# Fitting a nanobody to a ribonuclease P protein

The surface this nanobody covers is built around two neighbouring loops, flanked by strands and helices rich in charged side chains. It belongs to the ribonuclease P protein component of Zavarzinella.

Target sequence: MPRFRPYEHLRRAADFQAVYDRRRSAANGILVVYARENGMAYSRVGLSVSKKFGSAVRRNRIRRLLREAYRLSKEELPTGYDFVLVPRPRDDYALGDIRESLGKLVKQAVKKIEKDAQEPKPAEEPT

Starting nanobody: QVQLQESGGGLVQAGGSLRLSCAASGNISRIYASGWYRQAPGKERELVAGISRTGYTNYADSVKGRFTISRDNAKNTVYLQMNSLKPEDTAVYYCAVYKYSGSTWGRSEEYWGQGTQVTVSS

The two are predicted to dock like this:
Amino acid sequence: MPRFRPYEHLRRAADFQAVYDRRRSAANGILVVYARENGMAYSRVGLSVSKKFGSAVRRNRIRRLLREAYRLSKEELPTGYDFVLVPRPRDDYALGDIRESLGKLVKQAVKKIEKDAQEPKPAEEPT
Amino acid sequence: QVQLQESGGGLVQAGGSLRLSCAASGNISRIYASGWYRQAPGKERELVAGISRTGYTNYADSVKGRFTISRDNAKNTVYLQMNSLKPEDTAVYYCAVYKYSGSTWGRSEEYWGQGTQVTVSS
């Protein structure tokens, strides 16, 4: 059974900033996913829920749904990344739709990172 | 099926330096992260430094600015340069590597070295 352990939470502002500074993300109508390689055995997940999302009750509910979606999906998702999840405001949320978006968007963001490592090199740098 | 050979530990005076090495051999494909952990007597094993396949690093707060992790891909070797050593750094240091298992990203295997003692005297 998958678990979402305390050490898998991204908590520090500097760590969130490092993810944003990597500038690799994917989005749809439900969710934005930012990603960065972290050099660890496991992935970490941070949640960024805007005050514009709604009341504290609404924000806490979406945080719970996002954590559950990640917990249920993590065995299918890449390890070794820090992710930041940013939900988009909507009238309602179904856990299944969030899980589907999370899976697709994480893979899209990670593929962009993998392409960075394979970027063709311009012919000007001597080595 | 990954073998790890650690070296570079020993006894050093406070303020001194050591360089740990960890050479990986065997089935080293799909390694996505490598790192150093340490365990002091009476404490839990903790991450010291990690490095991704693409060179991104992470450090424990207690070692930032003093320790540097690096890798040599040609030799499949990960290094930990430890400068400005303190008695608090005394521990058994373990090399670890993590590789993806099979075709899925969500499964991984971990491999550990035997450990090397680092003792920093005051």

All the structures and binding effects here come from computation, and none has been measured. Nanobody residues are numbered sequentially, without an antibody scheme. Each design is made from the best one so far, called the parent.

## Y32->G and S34->T

In the binder's CDR1, Y32 lies against target A41, T79 and G80, hydrogen bonding to T79 and the A41 backbone. Binder S34 grazes target G39. Would Y32->G with S34->T be considered an affinity-maturing change?

No, it sharply erodes predicted affinity, and no reliable bound arrangement emerges. Losing a ring that bridges both target loops is the likely cause, although the threonine may contribute.

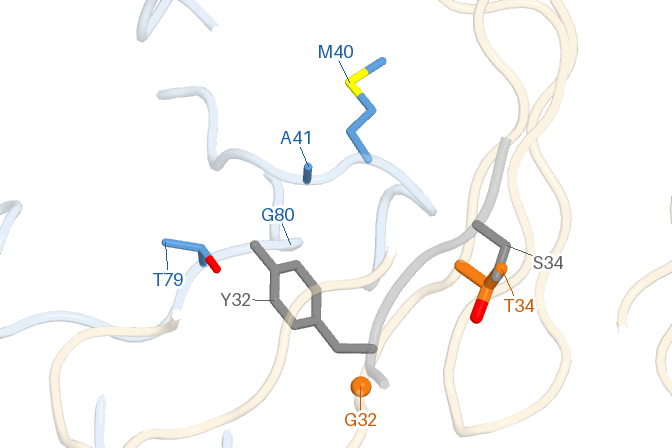
Y32->G and S34->T near target M40, A41, T79 and G80, with old side chains gray, new ones orange and target residues blue. In every panel, a dashed line is a polar contact in that particular model; a bond that most other predictions lack is treated as absent in the text.

## Y98->F

Y98, in the binder's CDR3, rests against target A41. Weaker or stronger: the binder with Y98->F?

Much stronger, by prediction, and this design becomes the parent. F98 still meets A41. Elsewhere, the backbone of binder T57 gains a hydrogen bond to target R36, and binder K64 no longer sits near the like-charged target R12. The ring may settle better in this nonpolar spot without a hydroxyl that needs a partner.

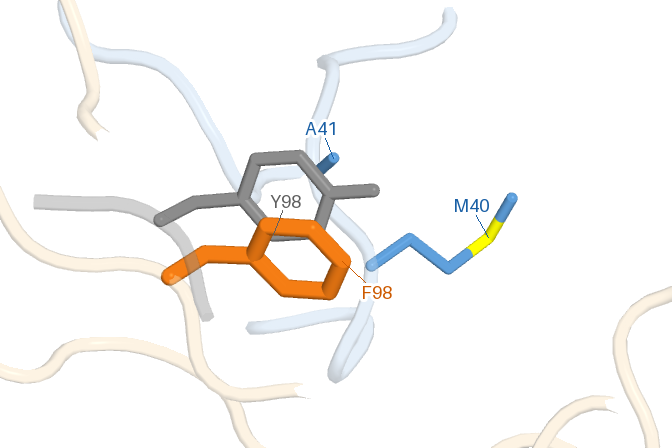
Y98->F beside target M40 and A41.

## Y32->R and F98->L

Binder Y32 spans target A41, T79 and G80, while F98 touches A41. How, does the design with Y32->R and F98->L fare against the parent?

It is predicted to fare worse. R32 hydrogen bonds to the target's T79 backbone and leans on Y81, and L98 keeps contact with A41. The binder shifts: its T54 loses target E37 and A117, while its R53 pairs with E37 but approaches the positive R22. Either lost ring may have helped hold the earlier position.

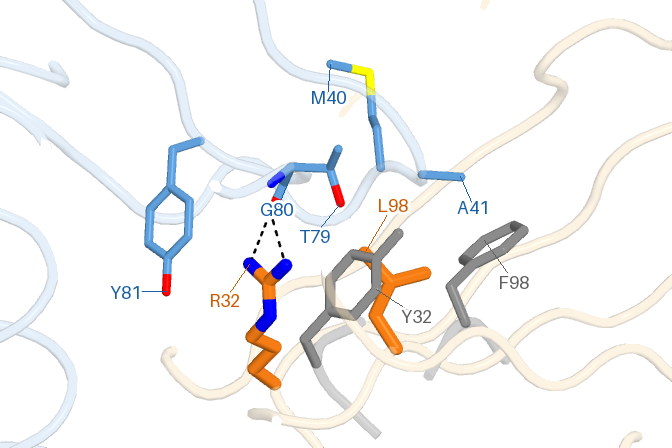
Y32->R and F98->L with target M40, A41, T79, G80 and Y81.

## S52->N and W105->Q

Binder S52, in CDR2, sits against target E37, and W105, in CDR3, only brushes target E76 in this parent. Can you tell whether S52->N with W105->Q improves or worsens binding?

It greatly worsens predicted binding, leaving no dependable model of the complex. Asparagine could crowd E37, or the tryptophan could matter more than its light contact suggests.

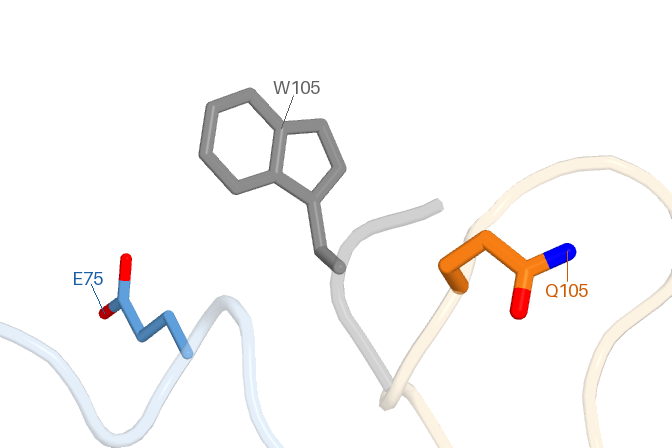
W105->Q near target E75, with the variant laid onto the parent's pose.

## Y56->R and N58->I

In the binder's CDR2, Y56 lies across target R22, R36 and E37, and N58 skims target N38, M40 and R44. Tighter or looser binding after Y56->R and N58->I?

Far looser, as modelled. R56 forms a salt bridge with E37, I58 meets M40, and binder R53 pairs with target E114. But R56 also brings positive charge close to R22 and R36. That repulsion plausibly outweighs the gains, though the isoleucine's share is unknown.

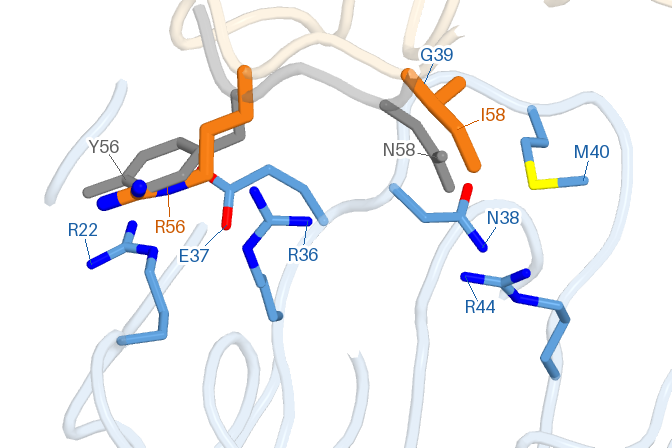
Y56->R and N58->I among target R22, R36, E37, N38, M40 and R44.

## Y56->R and F98->Y

Binder Y56 covers target R22, R36 and E37, and F98 adjoins target A41. Does Y56->R with F98->Y raise, lower or preserve binding?

It lowers predicted binding steeply, and the binder cannot be placed with confidence. Restoring the hydroxyl at 98 undoes an earlier gain, so this design cannot show how much the arginine costs alone.

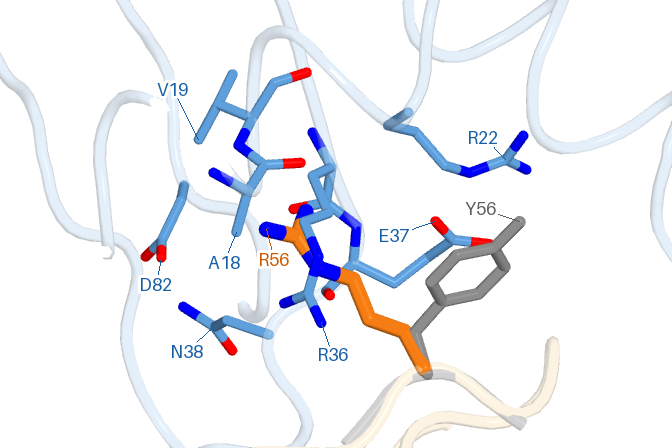
Y56->R laid onto the parent's pose, near target R22, R36 and E37.

## Y100->F

Y100, in the binder's CDR3, rests on target T79 and hydrogen bonds to its backbone. Would Y100->F count as an affinity-maturing change?

No, it erodes computed affinity. F100 loses the hydrogen bond and hardly reaches T79. Removing a hydroxyl helps at 98, but here the hydroxyl has a partner and probably anchors the ring.

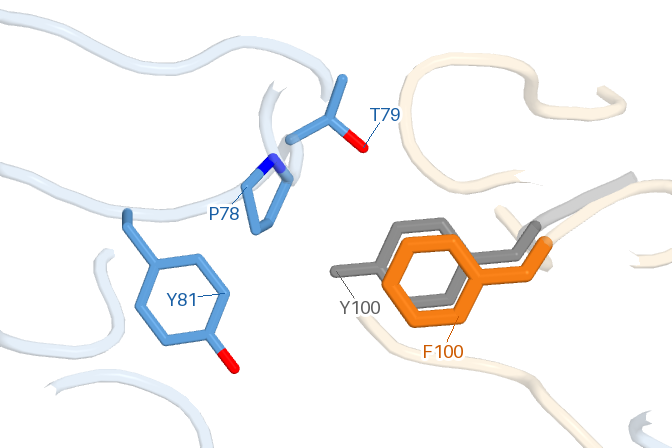
Y100->F beside target P78, T79 and Y81.

## S108->Y

Binder S108, also in CDR3, makes only glancing contact with target A41 and T79. Is the binder weaker or stronger with S108->Y?

Stronger in the prediction, and the change joins F98 in the parent. Y108 settles against both A41 and T79, so the larger side chain probably fills space that serine leaves open between the target loops.

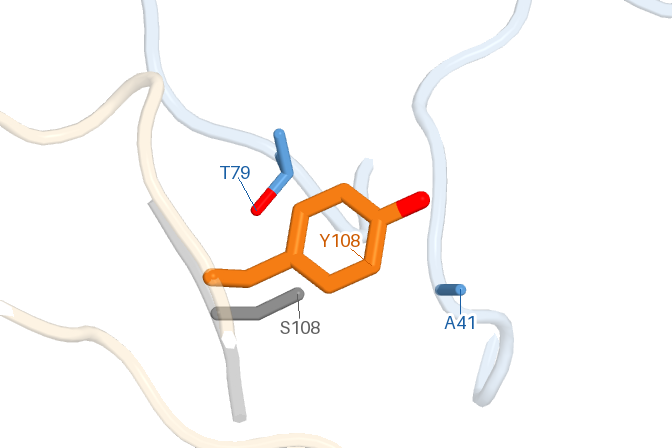
S108->Y with target A41 and T79.

## Y100->R and G106->Y

Binder Y100 hydrogen bonds to the target's T79 backbone, while nearby G106 just grazes target E75, L77 and T79. How does the design with Y100->R and G106->Y fare compared with the parent?

It is predicted to fare better, and both changes carry forward. R100 keeps the backbone bond and also bonds to the T79 side chain. Y106 lies against K74, E75 and T79, and the backbone of binder W105 gains hydrogen bonding to T79. Both the polar network and the added packing may help, but neither change can claim the credit alone.

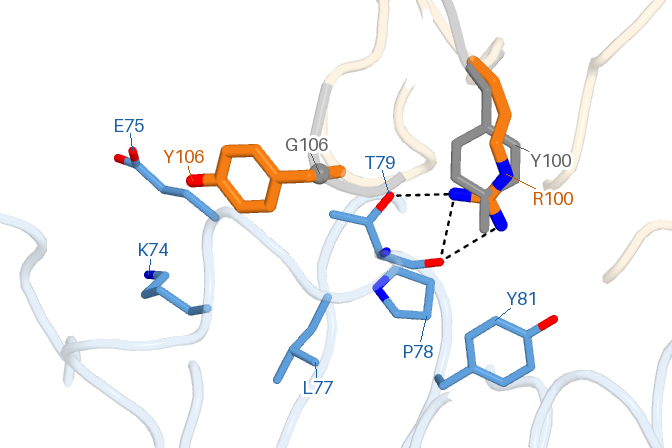
Y100->R and G106->Y with target K74, E75, L77, P78 and T79.

## F98->L

The ring of binder F98 still presses on target A41. Does F98->L, on its own, improve or worsen binding?

It worsens modelled binding severely. L98 touches target M40 as well as A41, and binder Y56 gains a hydrogen bond to target R22, while binder A33 loses M40. These contacts hardly explain so large a drop. Since phenylalanine outperforms both leucine and tyrosine, the site seems to prefer a flat, wholly nonpolar ring.

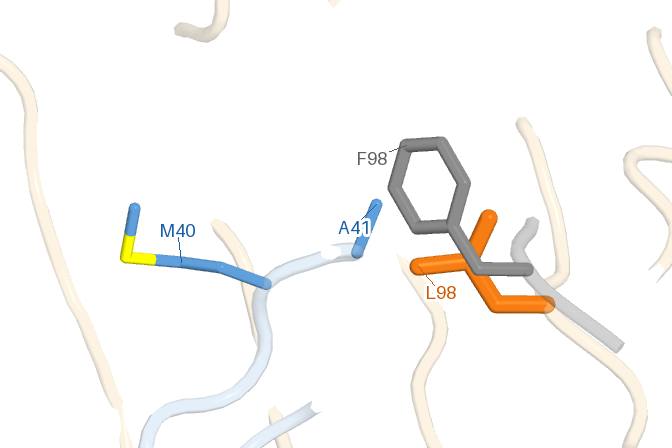
F98->L beside target M40 and A41.

## N58->D and Y108->L

Binder N58 lightly touches target N38, M40 and R44, and Y108 rests on target A41 and T79. Tighter or looser after N58->D and Y108->L?

Much looser, by prediction, with no trustworthy pose. Leucine may give up the packing that tyrosine supplies, and aspartate may be costly to bury beside M40. The two effects cannot be separated here.

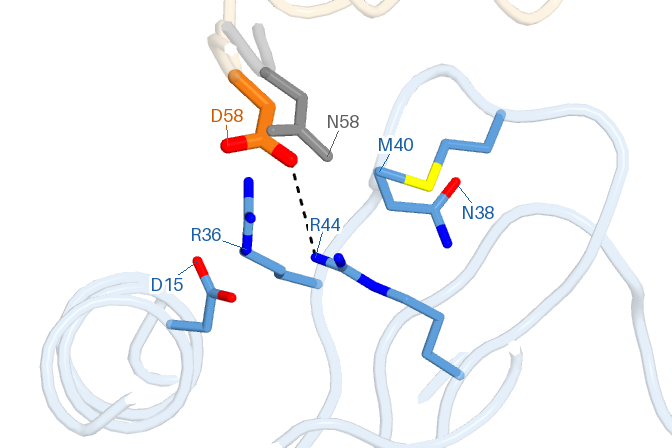
N58->D near target D15, R36, N38, M40 and R44.

## G50->P and S52->E

In the binder's CDR2, G50 sits at the edge of contact with target G39, and S52 meets target E37. Would you expect G50->P with S52->E to raise, lower or preserve binding?

The pair lowers computed binding drastically, and no convincing complex forms in the model. Proline may distort the binder's backbone, and glutamate would probably be repelled by E37. Either could be enough.

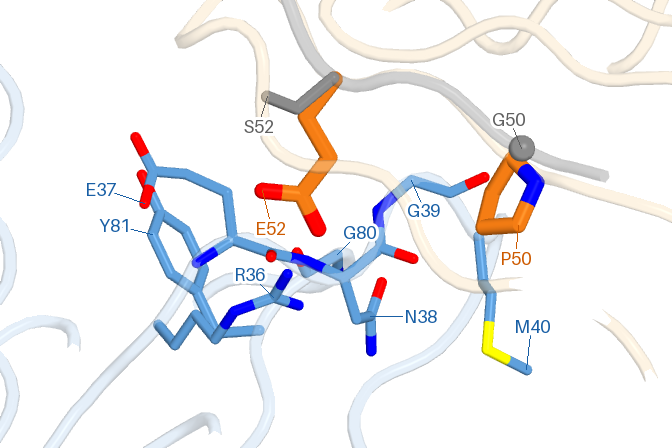
G50->P and S52->E laid onto the parent's pose, near target E37, N38, G39 and M40.

## T57->S

Binder T57, in CDR2, hydrogen bonds through its backbone to target R36. Is T57->S an affinity-maturing change?

No, predicted affinity stays about flat, and the parent keeps T57. Serine makes the same backbone bond, which presumably has little need of threonine's methyl group.

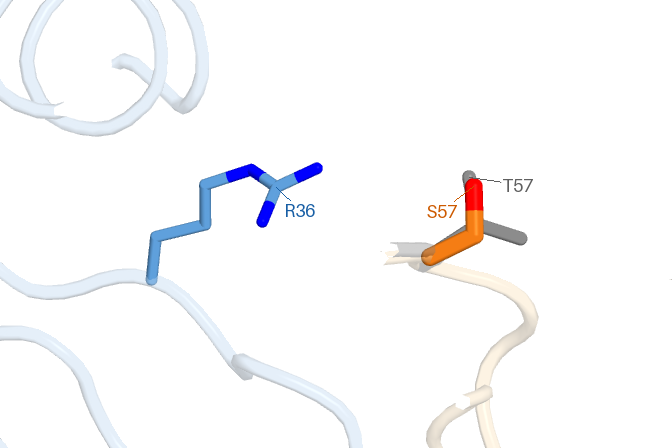
T57->S beside target R36.

## A33->I

A33, in the binder's CDR1, tucks against target G39 and M40. Weaker or stronger with A33->I?

Far weaker, as computed. I33 touches the same residues and binder N58 now meets G39, but the bond from binder T57 to target R36 is lost. The extra bulk probably does not fit, and nudges CDR2 out of place.

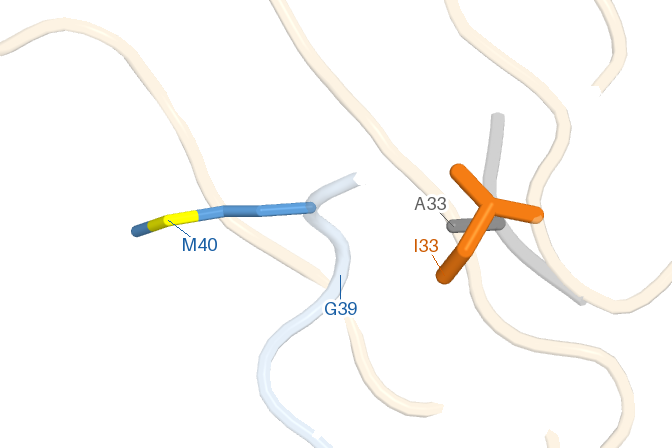
A33->I against target G39 and M40.

## R100->V

Binder R100 hydrogen bonds to both the backbone and the side chain of target T79. Briefly, how does the R100->V design fare against the parent?

It fares far worse in the prediction. V100 finds no lasting contact, and binder W105 loses a hydrogen bond to T79 along with its packing against target V110 and E114. Taken with the tyrosine and phenylalanine results, this suggests that position 100 needs a long side chain able to donate a hydrogen bond, which may also steady CDR3.

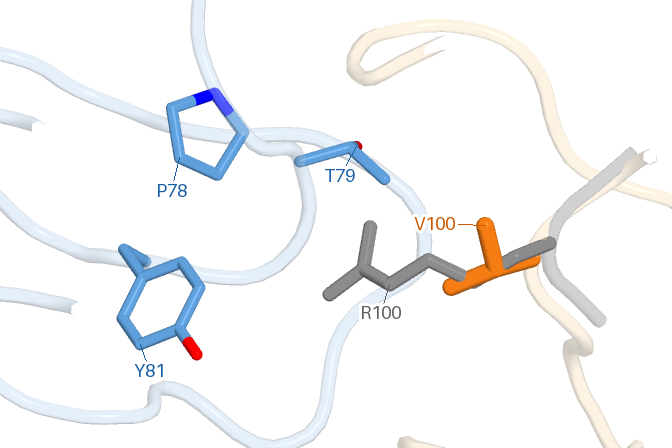
R100->V near target P78, T79 and Y81.

## R53->L

Binder R53, in CDR2, forms a salt bridge with E114 on a target helix. Can you tell whether R53->L improves or worsens binding?

Neither; the prediction looks neutral, and R53 stays. L53 makes no stable contact with the target. The salt bridge probably adds little, as is common where water competes for both charges.

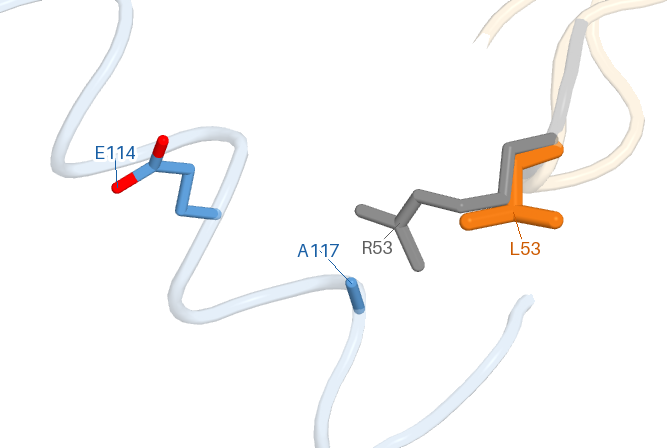
R53->L with target E114 and A117.

## The resulting design and what the target favors

The best design carries Y98->F, Y100->R, G106->Y and S108->Y. It is predicted to bind far better than the starting nanobody, with a confidently modelled interface.

Final sequence: QVQLQESGGGLVQAGGSLRLSCAASGNISRIYASGWYRQAPGKERELVAGISRTGYTNYADSVKGRFTISRDNAKNTVYLQMNSLKPEDTAVYYCAVFKRSGSTWYRYEEYWGQGTQVTVSS

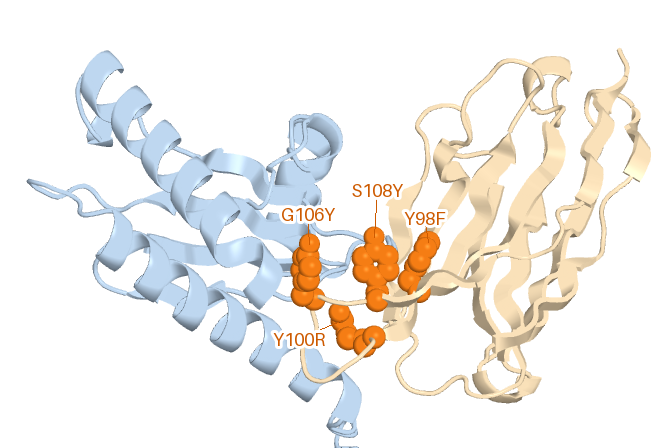
The whole final complex, with the target pale blue, the binder pale orange and the side chains that differ from the start as orange spheres.

The predictions favor a binder that grips both target loops, around A41 and T79. The clearest preferences come from single changes to the binder: a nonpolar aromatic ring at 98, a long hydrogen bond donor at 100, a large side chain such as tyrosine at 108 and a small one at 33. Tyrosines at 32, 56 and 106, serine at 52 and tryptophan at 105 also belong to the favored interface, though they are only ever changed alongside another residue. Positions 53 and 57 tolerate the replacements tried.

The predictions disfavor bulk at binder position 33, tyrosine or leucine at 98, and side chains at 100 that cannot hydrogen bond to target T79. More tentatively, they argue against proline at binder position 50, positive charge beside target R22 and R36, and negative charge beside target E37.